# A nanobody against a Streptomyces DUF952 protein

The nanobody covered a mixed surface on a DUF952 domain-containing protein from Streptomyces: an early helix and its adjoining loop, neighboring strands, and the end of the chain. Exposed tryptophans and other nonpolar side chains lay among charged residues and open backbone.

Target sequence: MIFHVVPLDDWLLAPDRPYSPRVLAEGGFIPCTAYESQALAIADTRFREAVGPVMTLMIDEHRLDARLRWEPSPQIYGRINRSAVAGMLEVERDHEGRALALAVWS

Starting nanobody: QVQLQESGGGLVQAGGSLRLSCAASGRTSNILLLGWFRQAPGKEREFVAAVFMSGGRPYNADSVKGRFTISRDNAKNTVSLQMNSLKPEDTAVYYCAAYYDDIEEPQIVWYWGQGTQVTVSS

Modelled complex:
């Protein structure tokens, strides 16, 4: 299981196509984390100003169509097929955008 | 699996209102988000509004904020989209959509309704 932080509205764009974030186009890969705590830290540092819900994708690496490399953190070299997402966690944020916790949907 | 049934589409003049409804049936306990996308001719399907099934929190696309209101009835797994101050650019097929946690092959997938046409004339 690997983790990737996305704004919900970005995830909802073009739902019929594999997910293709700007970071993929700009850097050639999608940076991921091996642990939830690292994903929370990324949400706290890079998504403070995000408008709307911020999510953490739980990605089953065995279902990825794209190549995955560990350098040393997991990096996805391509788009994320929607079927690779096994779950999602919402980033709980305060009114200043600080990432406090990851919450399981239920 | 889950089935989605839309209703409430139609023809309306600019500035008018419509209310769409969507009822979800089947394995509804696994629905995470329930809401609406739309597709205008020659365009890709775009997000309109959804509710988180846990807690009923609404989330609207920027393009419809202040004009569209999504609400839900948890007891019936039903969402309604109140569309006010309609504009010609709101003309589209509106699809009910469920973001669903598939128990048999653990993954999260969209289930789509058949769509209902909304036409806004000037």
């Amino acid at each position: 299981m690997i983790f990737h932080v996305v704004p919900l509205d970005d995830w909802l764009l073009a739902p019929d196509r594999p997910y293709s974030p700007r970071v993929l186009a700009e850097g050639g890969f999608i940076p991921c984390t091996a642990y939830e705590s690292q994903a929370l830290a990324i949400a706290d540092t890079r998504f403070r100003e995000a408008v709307g819900p911020v999510m953490t994708l739980m990605i089953d690496e065995h279902r990825l169509d794209a190549r995955l490399r560990w350098e040393p953190s997991p990096q996805i070299y391509g788009r994320i097929n929607r079927s690779a997402v096994a779950g999602m966690l919402e980033v709980e944020r305060d009114h200043e955008g600080r990432a406090l916790a990851l919450a399981v949907w239920s | 699996q889950v089935q989605l049934q839309e209703s409430g589409g139609g023809l309306v003049q600019a500035g008018g209102s419509l209310r769409l409804s969507c009822a979800a049936s089947g394995r509804t306990s696994n629905i995470l988000l329930l809401g609406w996308f739309r597709q205008a001719p020659g365009k890709e399907r775009e997000f309109v509004a959804a509710v988180f099934m846990s807690g009923g929190r609404p989330y609207n696309a920027d393009s419809v904020k202040g004009r569209f209101t999504i609400s839900r009835d948890n007891a019936k797994n039903t969402v309604s989209l109140q569309m006010n101050s309609l504009k010609p650019e709101d003309t589209a097929v509106y699809y009910c959509a469920a973001y669903y946690d598939d128990i048999e092959e653990p993954q999260i997938v969209w289930y789509w309704g058949q769509g209902t046409q909304v036409t806004v004339s000037s």

All structures and binding effects described here were predicted by computer, not measured in a laboratory. Numbering runs sequentially along each chain rather than by an antibody scheme. Each candidate was built from, and compared with, the template, meaning the best design up to that point. Target residues are labeled as such, and all others belong to the binder.

## The binding loops and the target's tryptophans

The first candidate swapped Ser54 to Ala, Arg57 to Glu and Gln107 to Ser. The old residues had hydrogen-bonded to target Ser106, formed a salt bridge with target Glu90 and rested on target Ser83, respectively. Owing to these swaps, the predicted complex weakened greatly. No reliable pose emerged; placing an acid opposite target Glu90 was one plausible cause.

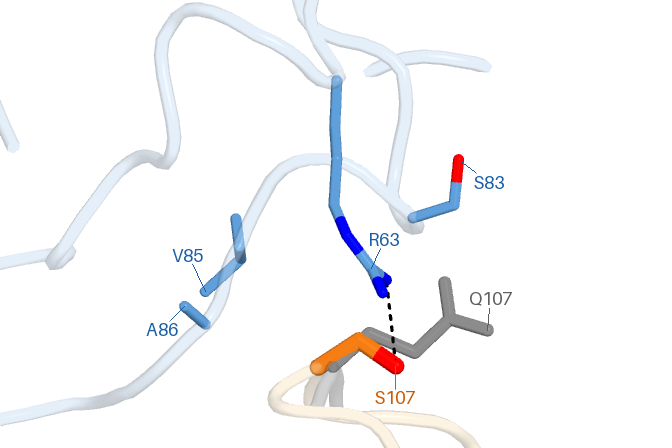
Gln107 to Ser near target Arg63 and Ser83, with the old side chain gray, the new one orange and target residues blue. Throughout, dashed lines are the polar contacts of just the one model drawn; the discussion ignores those that don't recur across predictions.

Leu33 to Tyr, Arg57 to Pro and Tyr99 to Leu altered a contact with target Trp105, the salt bridge, and a residue that hydrogen-bonded to target Trp11 and touched target Met88. The binder with these swaps was predicted to underperform the template badly. Its placement was uncertain. Proline could not keep the salt bridge and may have strained CDR2.

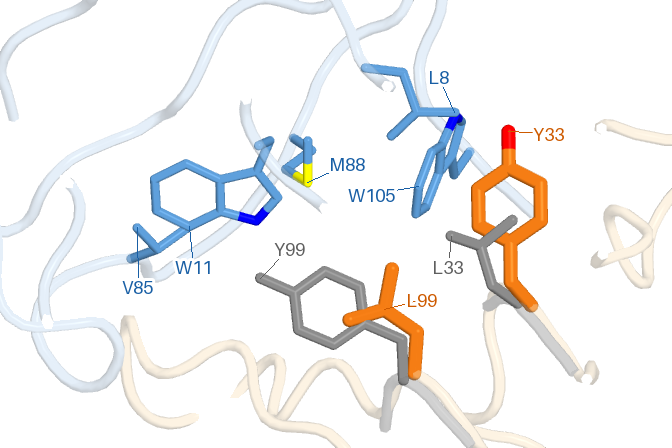
Tyr99 to Leu and Leu33 to Tyr, overlaid on the template's pose near target Trp11, Met88 and Trp105.

Next came Phe52 to Trp, Ser54 to Leu and Pro106 to Trp. Phe52 had lain against target Leu8, Pro53 and Trp105, while Ser54 bonded to target Ser106 and the Pro106 backbone to target Arg63. This variant was judged likely to bind far less avidly than the template. It found no convincing pose, perhaps because the added bulk crowded the interface.

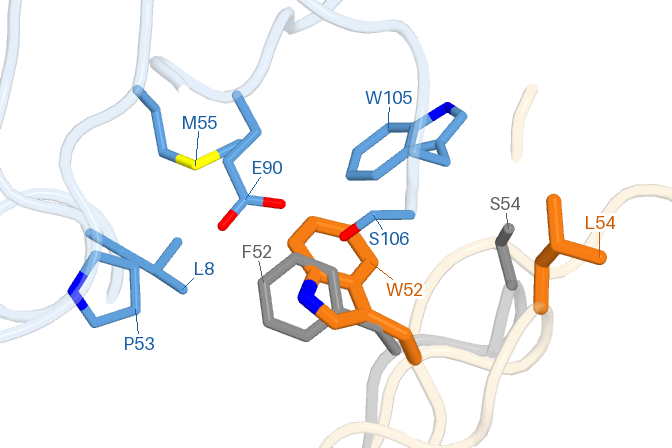
Phe52 to Trp and Ser54 to Leu near target Leu8, Pro53, Trp105 and Ser106.

Tyr99 to Leu was then tried alone, at the position touching target Trp11 and Met88. The modelled interaction benefited greatly, and this candidate became the template. Leucine gave up the hydrogen bond but reached target Trp105, while Ile108 shifted from target Ala86 toward Val85. In this setting, the new nonpolar packing apparently outweighed the lost bond.

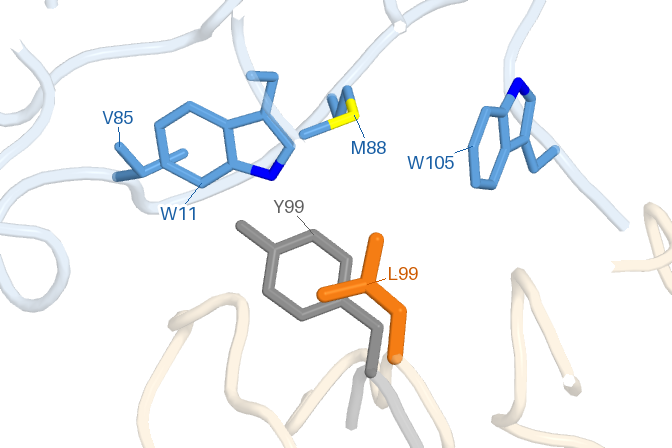
Tyr99 to Leu among target Trp11, Val85, Met88 and Trp105.

## CDR3 between the helices and strands

Glu105 to Asp and Trp110 to Gln changed a residue that grazed target Arg63 and another that covered target Leu12. With these swaps, the computed complex weakened sharply. Asp105 gained a salt bridge to target Arg63 and Gln110 still met target Leu12, but Leu33 left target Trp105 and Arg45 lost its salt bridge to target Asp16. Removing the large ring may have let the binder shift.

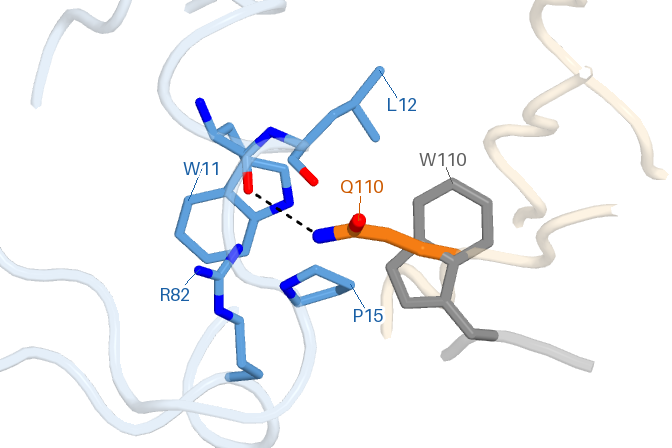
Trp110 to Gln near target Trp11, Leu12 and Pro15.

Another candidate paired Gly56 to Asn, at a position without lasting target contact, with Pro106 to Val, where the backbone bonded to target Arg63. This binder was predicted to outbind the template and replaced it. Asn56 made no firm contact, and Val106 kept the bond. The Glu105 backbone now also engaged target Arg63, Ile108 reached target Trp11, and Trp110 reached target Pro15. Releasing proline's constraint may have helped CDR3 settle, though neither swap was tested alone.

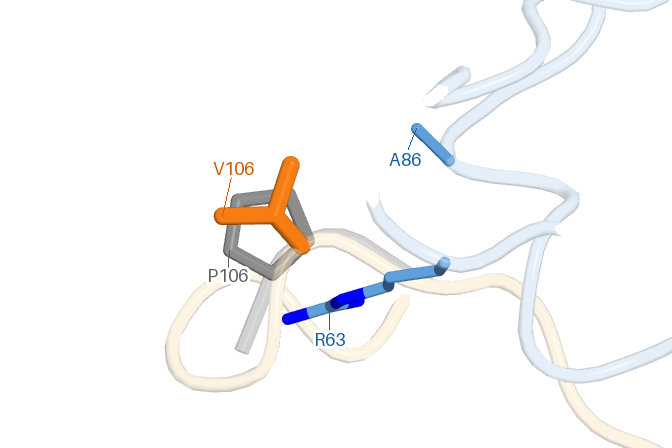
Pro106 to Val beside target Arg63 and Ala86.

Ser54 to Arg, Leu99 to Tyr and Gln107 to Arg followed. Ser54 by then had no stable partner, Leu99 touched target Trp11 and Trp105, and Gln107 lay on target Ser83. The variant was expected to bind about as well as the template, which stayed. Arg54 bonded to the backbone of target Val104 and Tyr99 to target Trp11, but Arg107 only brushed the surface, and Ile108 and Trp110 lost packing. Gains and losses seemed to cancel.

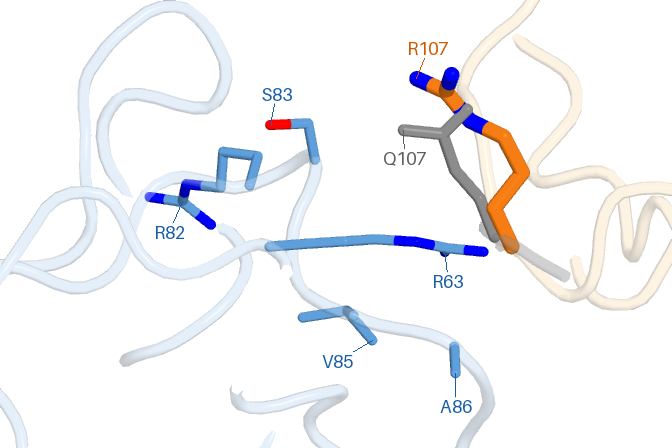
Gln107 to Arg near target Arg63, Ser83, Val85 and Ala86.

Leu99 to Tyr was also combined with Gln107 to Glu and Ile108 to Phe. Besides the contacts just described at 99 and 107, this involved Ile108's packing on target Trp11, Val85, Gly87 and Met88 and its backbone bond to target Val85. The predicted interaction suffered. Tyr99 bonded to target Trp11, but Glu107 made only glancing contact and Phe108 lost both that tryptophan and the backbone bond, suggesting a looser fit along the strand.

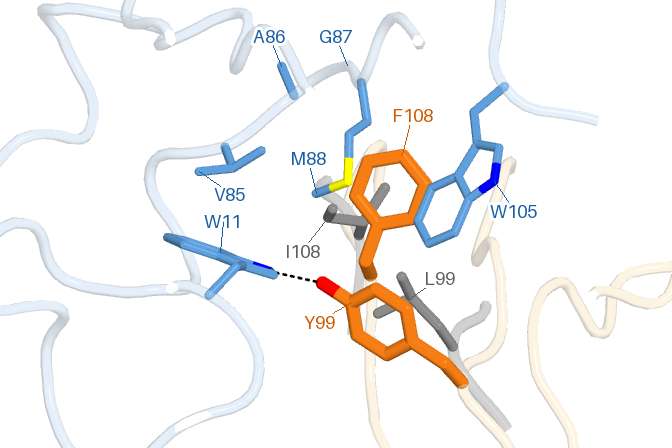
Ile108 to Phe and Leu99 to Tyr near target Trp11, Val85, Gly87 and Met88.

Leu32 to Phe, Leu99 to Lys and Glu105 to Arg replaced the leucines against target Trp105 and a residue whose backbone held target Arg63. Owing to these swaps, the modelled complex became much weaker. No dependable pose remained. Lysine may have buried a charge between the target's tryptophans, and Arg105 may have repelled target Arg63.

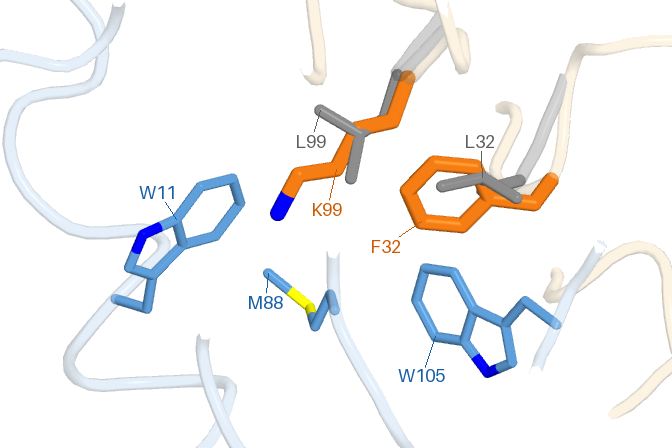
Leu99 to Lys and Leu32 to Phe, overlaid on the template's pose near target Trp11 and Trp105.

Asp101 to Tyr altered a residue with no regular partner, while Glu105 to Leu and Val106 to Asn altered those whose backbones bonded to target Arg63. The resulting binder roughly matched the template in predicted binding and was not kept. Tyr101 skimmed target Ala86, and the backbone bonds survived, which probably explained the tolerance for such different side chains.

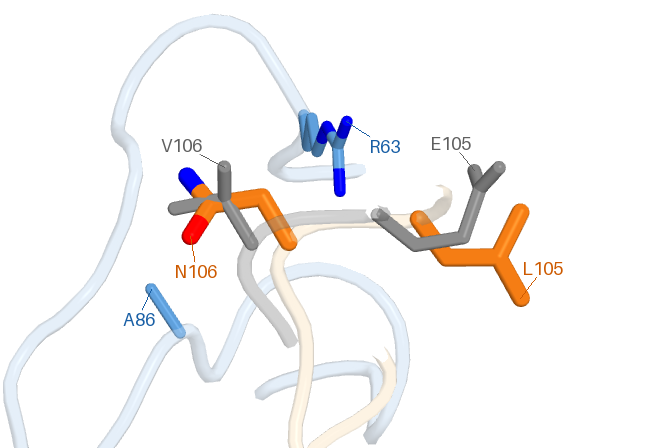
Val106 to Asn and Glu105 to Leu beside target Arg63 and Ala86.

## The target's terminal segment and neighboring strand

Leu32 to Val, Ser54 to Arg and Leu99 to Tyr came next. Both leucines had touched target Trp105, Leu99 also met target Trp11, and Ser54 was unengaged. This variant was predicted to bind more avidly than the template and took its place. Val32 contacted target Trp105 and Ser106, and Arg54 hovered near target Glu92. Tyr99 regained its bond to target Trp11 while touching target Met88 and Trp105. Tyrosine may have suited these new neighbors better, but the credit could not be divided.

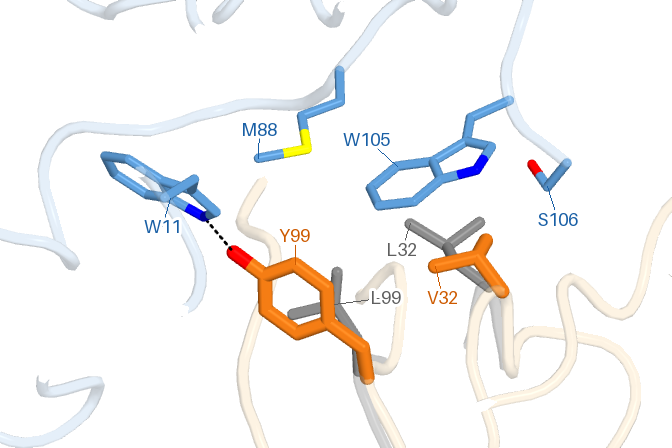
Leu99 to Tyr and Leu32 to Val near target Trp11, Met88, Trp105 and Ser106.

The following candidate carried Phe52 to Ile, Val106 to Asn and Ile108 to Tyr. Phe52 had spanned target Leu8, Pro53 and Trp105, and Val106 had bonded to target Arg63. Ile108 had touched target Val85 and Trp105, with a backbone bond to the former. The computed interaction benefited, making this the template. Ile52 kept only target Trp105, which Arg54 now also covered. Asn106 retained its bond and added target Ala86, and Tyr108 lay across target Ala86, Gly87 and Met88. Broader coverage of that strand may have offset the lost contacts.

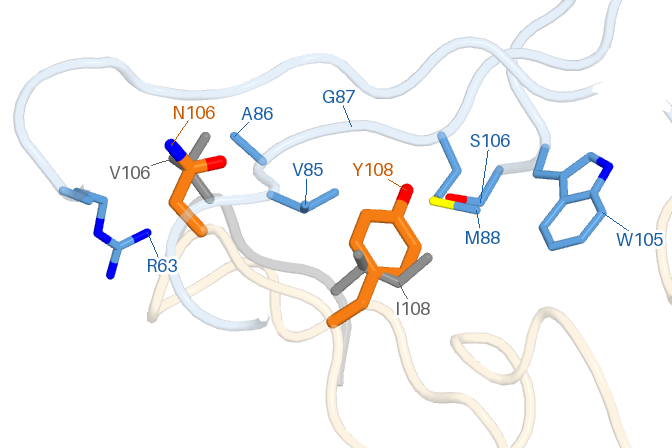
Ile108 to Tyr and Val106 to Asn near target Arg63, Ala86, Gly87 and Met88.

Tyr108 to Val, made alone, removed the ring lying over that strand. The complex was predicted to hold much as before, and the template was retained. Val108 touched target Gly87 and restored the backbone bond to target Val85, apparently an even trade for the ring's packing.

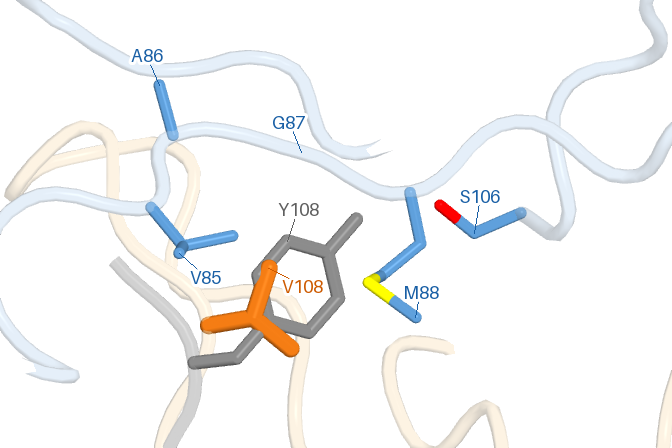
Tyr108 to Val along target Val85, Ala86, Gly87 and Met88.

## CDR2 and CDR3 at the polar contacts

Val32 to Leu, Arg54 to Gly and Tyr59 to Trp were tried together. Val32 had touched target Trp105. Arg54 had packed there too, bridged to target Glu92 and bonded to target Val104, while Tyr59 lay on target Leu8 and Pro53 and bonded to target Asp9. This binder fell far short of the template in predicted binding. Leu32 and Trp59 preserved the packing at their positions, and Gly54 gained a backbone bond to target Ser106. Losing the arginine's contacts and the tyrosine's hydrogen bond probably cost more.

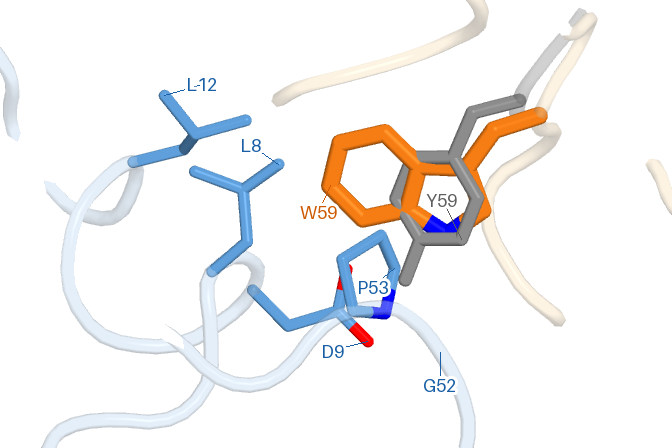
Tyr59 to Trp near target Leu8, Asp9, Leu12 and Pro53.

Val32 to Ala and Tyr99 to His shrank the residues touching target Trp105 and bonding to target Trp11. The variant was expected to bind less avidly than the template. Both interactions persisted, and Tyr108 traded target Ala86 for a backbone bond to target Val85, so the contacts offered no clear explanation.

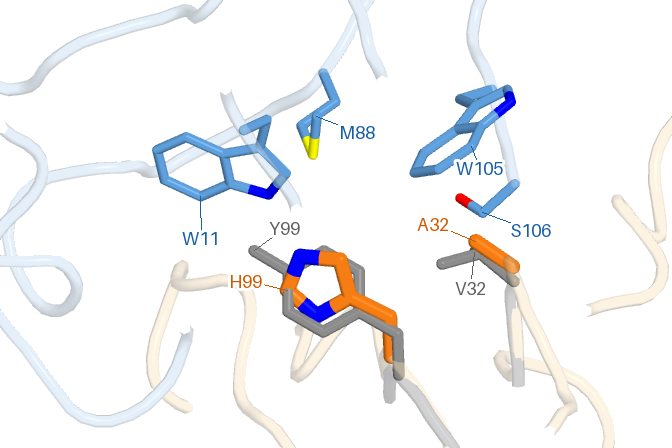
Tyr99 to His and Val32 to Ala near target Trp11 and Trp105.

Asp101 to Glu and Tyr108 to Arg changed a residue now hydrogen-bonded to target Ser106 and the ring covering target Ala86 through Met88. The predicted interaction suffered heavily. Glu101 lost its bond, and Arg108 bonded to target Ala86 but sat close to target Arg63. Repulsion may have displaced CDR3, since its backbone bonds to that arginine vanished, as did Tyr99's bond to target Trp11.

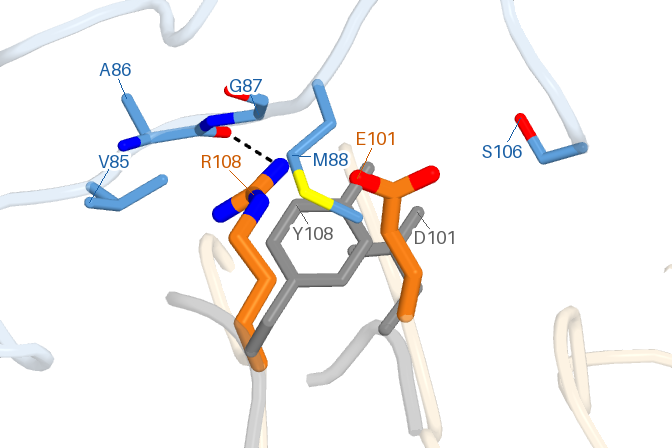
Tyr108 to Arg and Asp101 to Glu near target Ala86, Gly87, Met88 and Ser106.

Arg57 to Gln, on its own, neutralized the salt-bridge partner of target Glu90. Owing to this swap, the modelled complex weakened. Gln57 scarcely reached the acid, Arg54 lost its bond to target Val104, and Tyr59 lost packing on target Asp9. The charge pair seemed to steady the surrounding region.

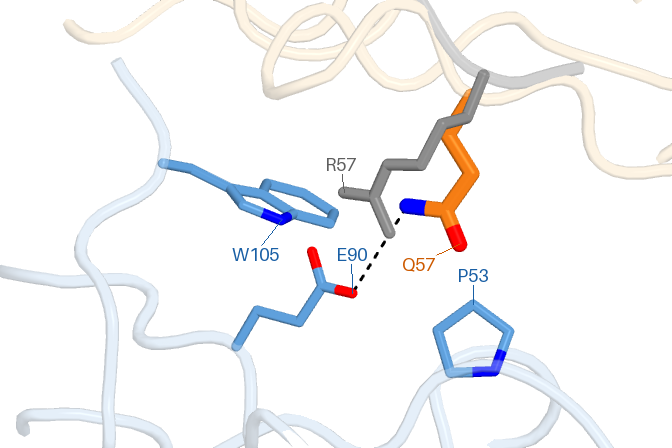
Arg57 to Gln near target Pro53, Glu90 and Trp105.

Tyr99 to Arg, also alone, replaced the residue bonded to target Trp11. This binder was predicted to underperform the template by a wide margin. Arg99 only grazed target Trp11 and Arg82, while Gln107 and Trp110 lost packing. A positive charge probably suited neither the nonpolar surroundings nor the nearby target arginine.

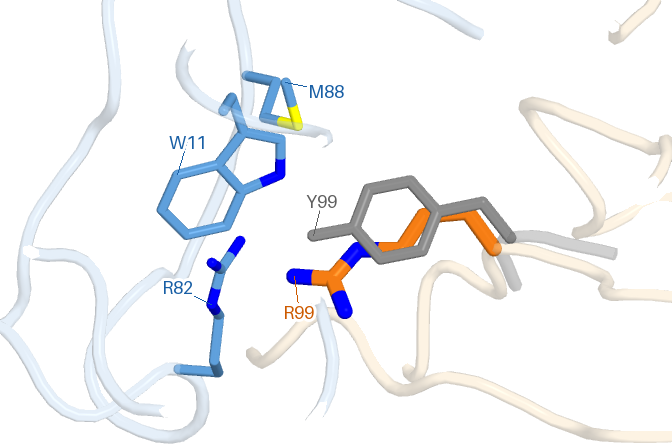
Tyr99 to Arg near target Trp11, Arg82 and Met88.

## The interface as a whole

The best design differed from the start by Leu32 to Val, Phe52 to Ile, Ser54 to Arg, Gly56 to Asn, Pro106 to Asn and Ile108 to Tyr. Its predicted binding was far better, and its interface was modelled with confidence.

Final nanobody: QVQLQESGGGLVQAGGSLRLSCAASGRTSNIVLLGWFRQAPGKEREFVAAVIMRGNRPYNADSVKGRFTISRDNAKNTVSLQMNSLKPEDTAVYYCAAYYDDIEENQYVWYWGQGTQVTVSS

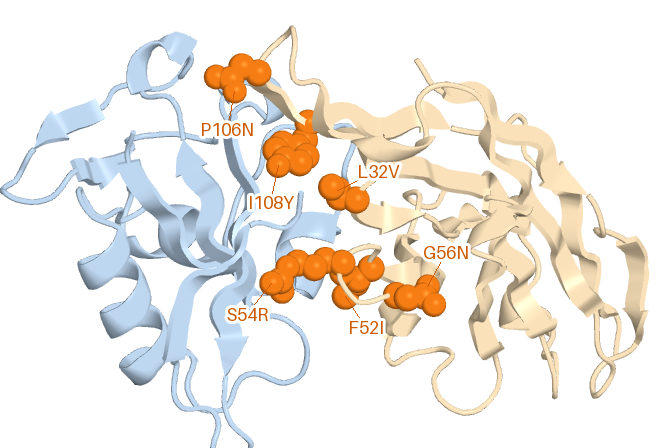
The final complex, with the target pale blue, the binder pale orange and side chains that differ from the start as orange spheres.

The predictions favored aliphatic side chains at binder positions 32, 33 and 52 around target Trp105. They favored arginine at 57 opposite target Glu90 and, less conclusively, at 54 opposite target Glu92. Tyr59, Trp110 and the framework residues Phe37, Phe47 and Trp112 covered the target's early helix and loop, with Arg45 pairing with target Asp16.

Position 99, beside target Trp11, accepted leucine or tyrosine, depending on its neighbors. Position 108 took tyrosine or valine about equally. Positions 105 and 106 held target Arg63 through their backbones and tolerated varied uncharged side chains.

The clearest things to avoid were arginine at 99 and loss of the positive charge at 57. Evidence from combined swaps also argued against positive charges at 105 or 108, added bulk at 52, and removing the ring at 110.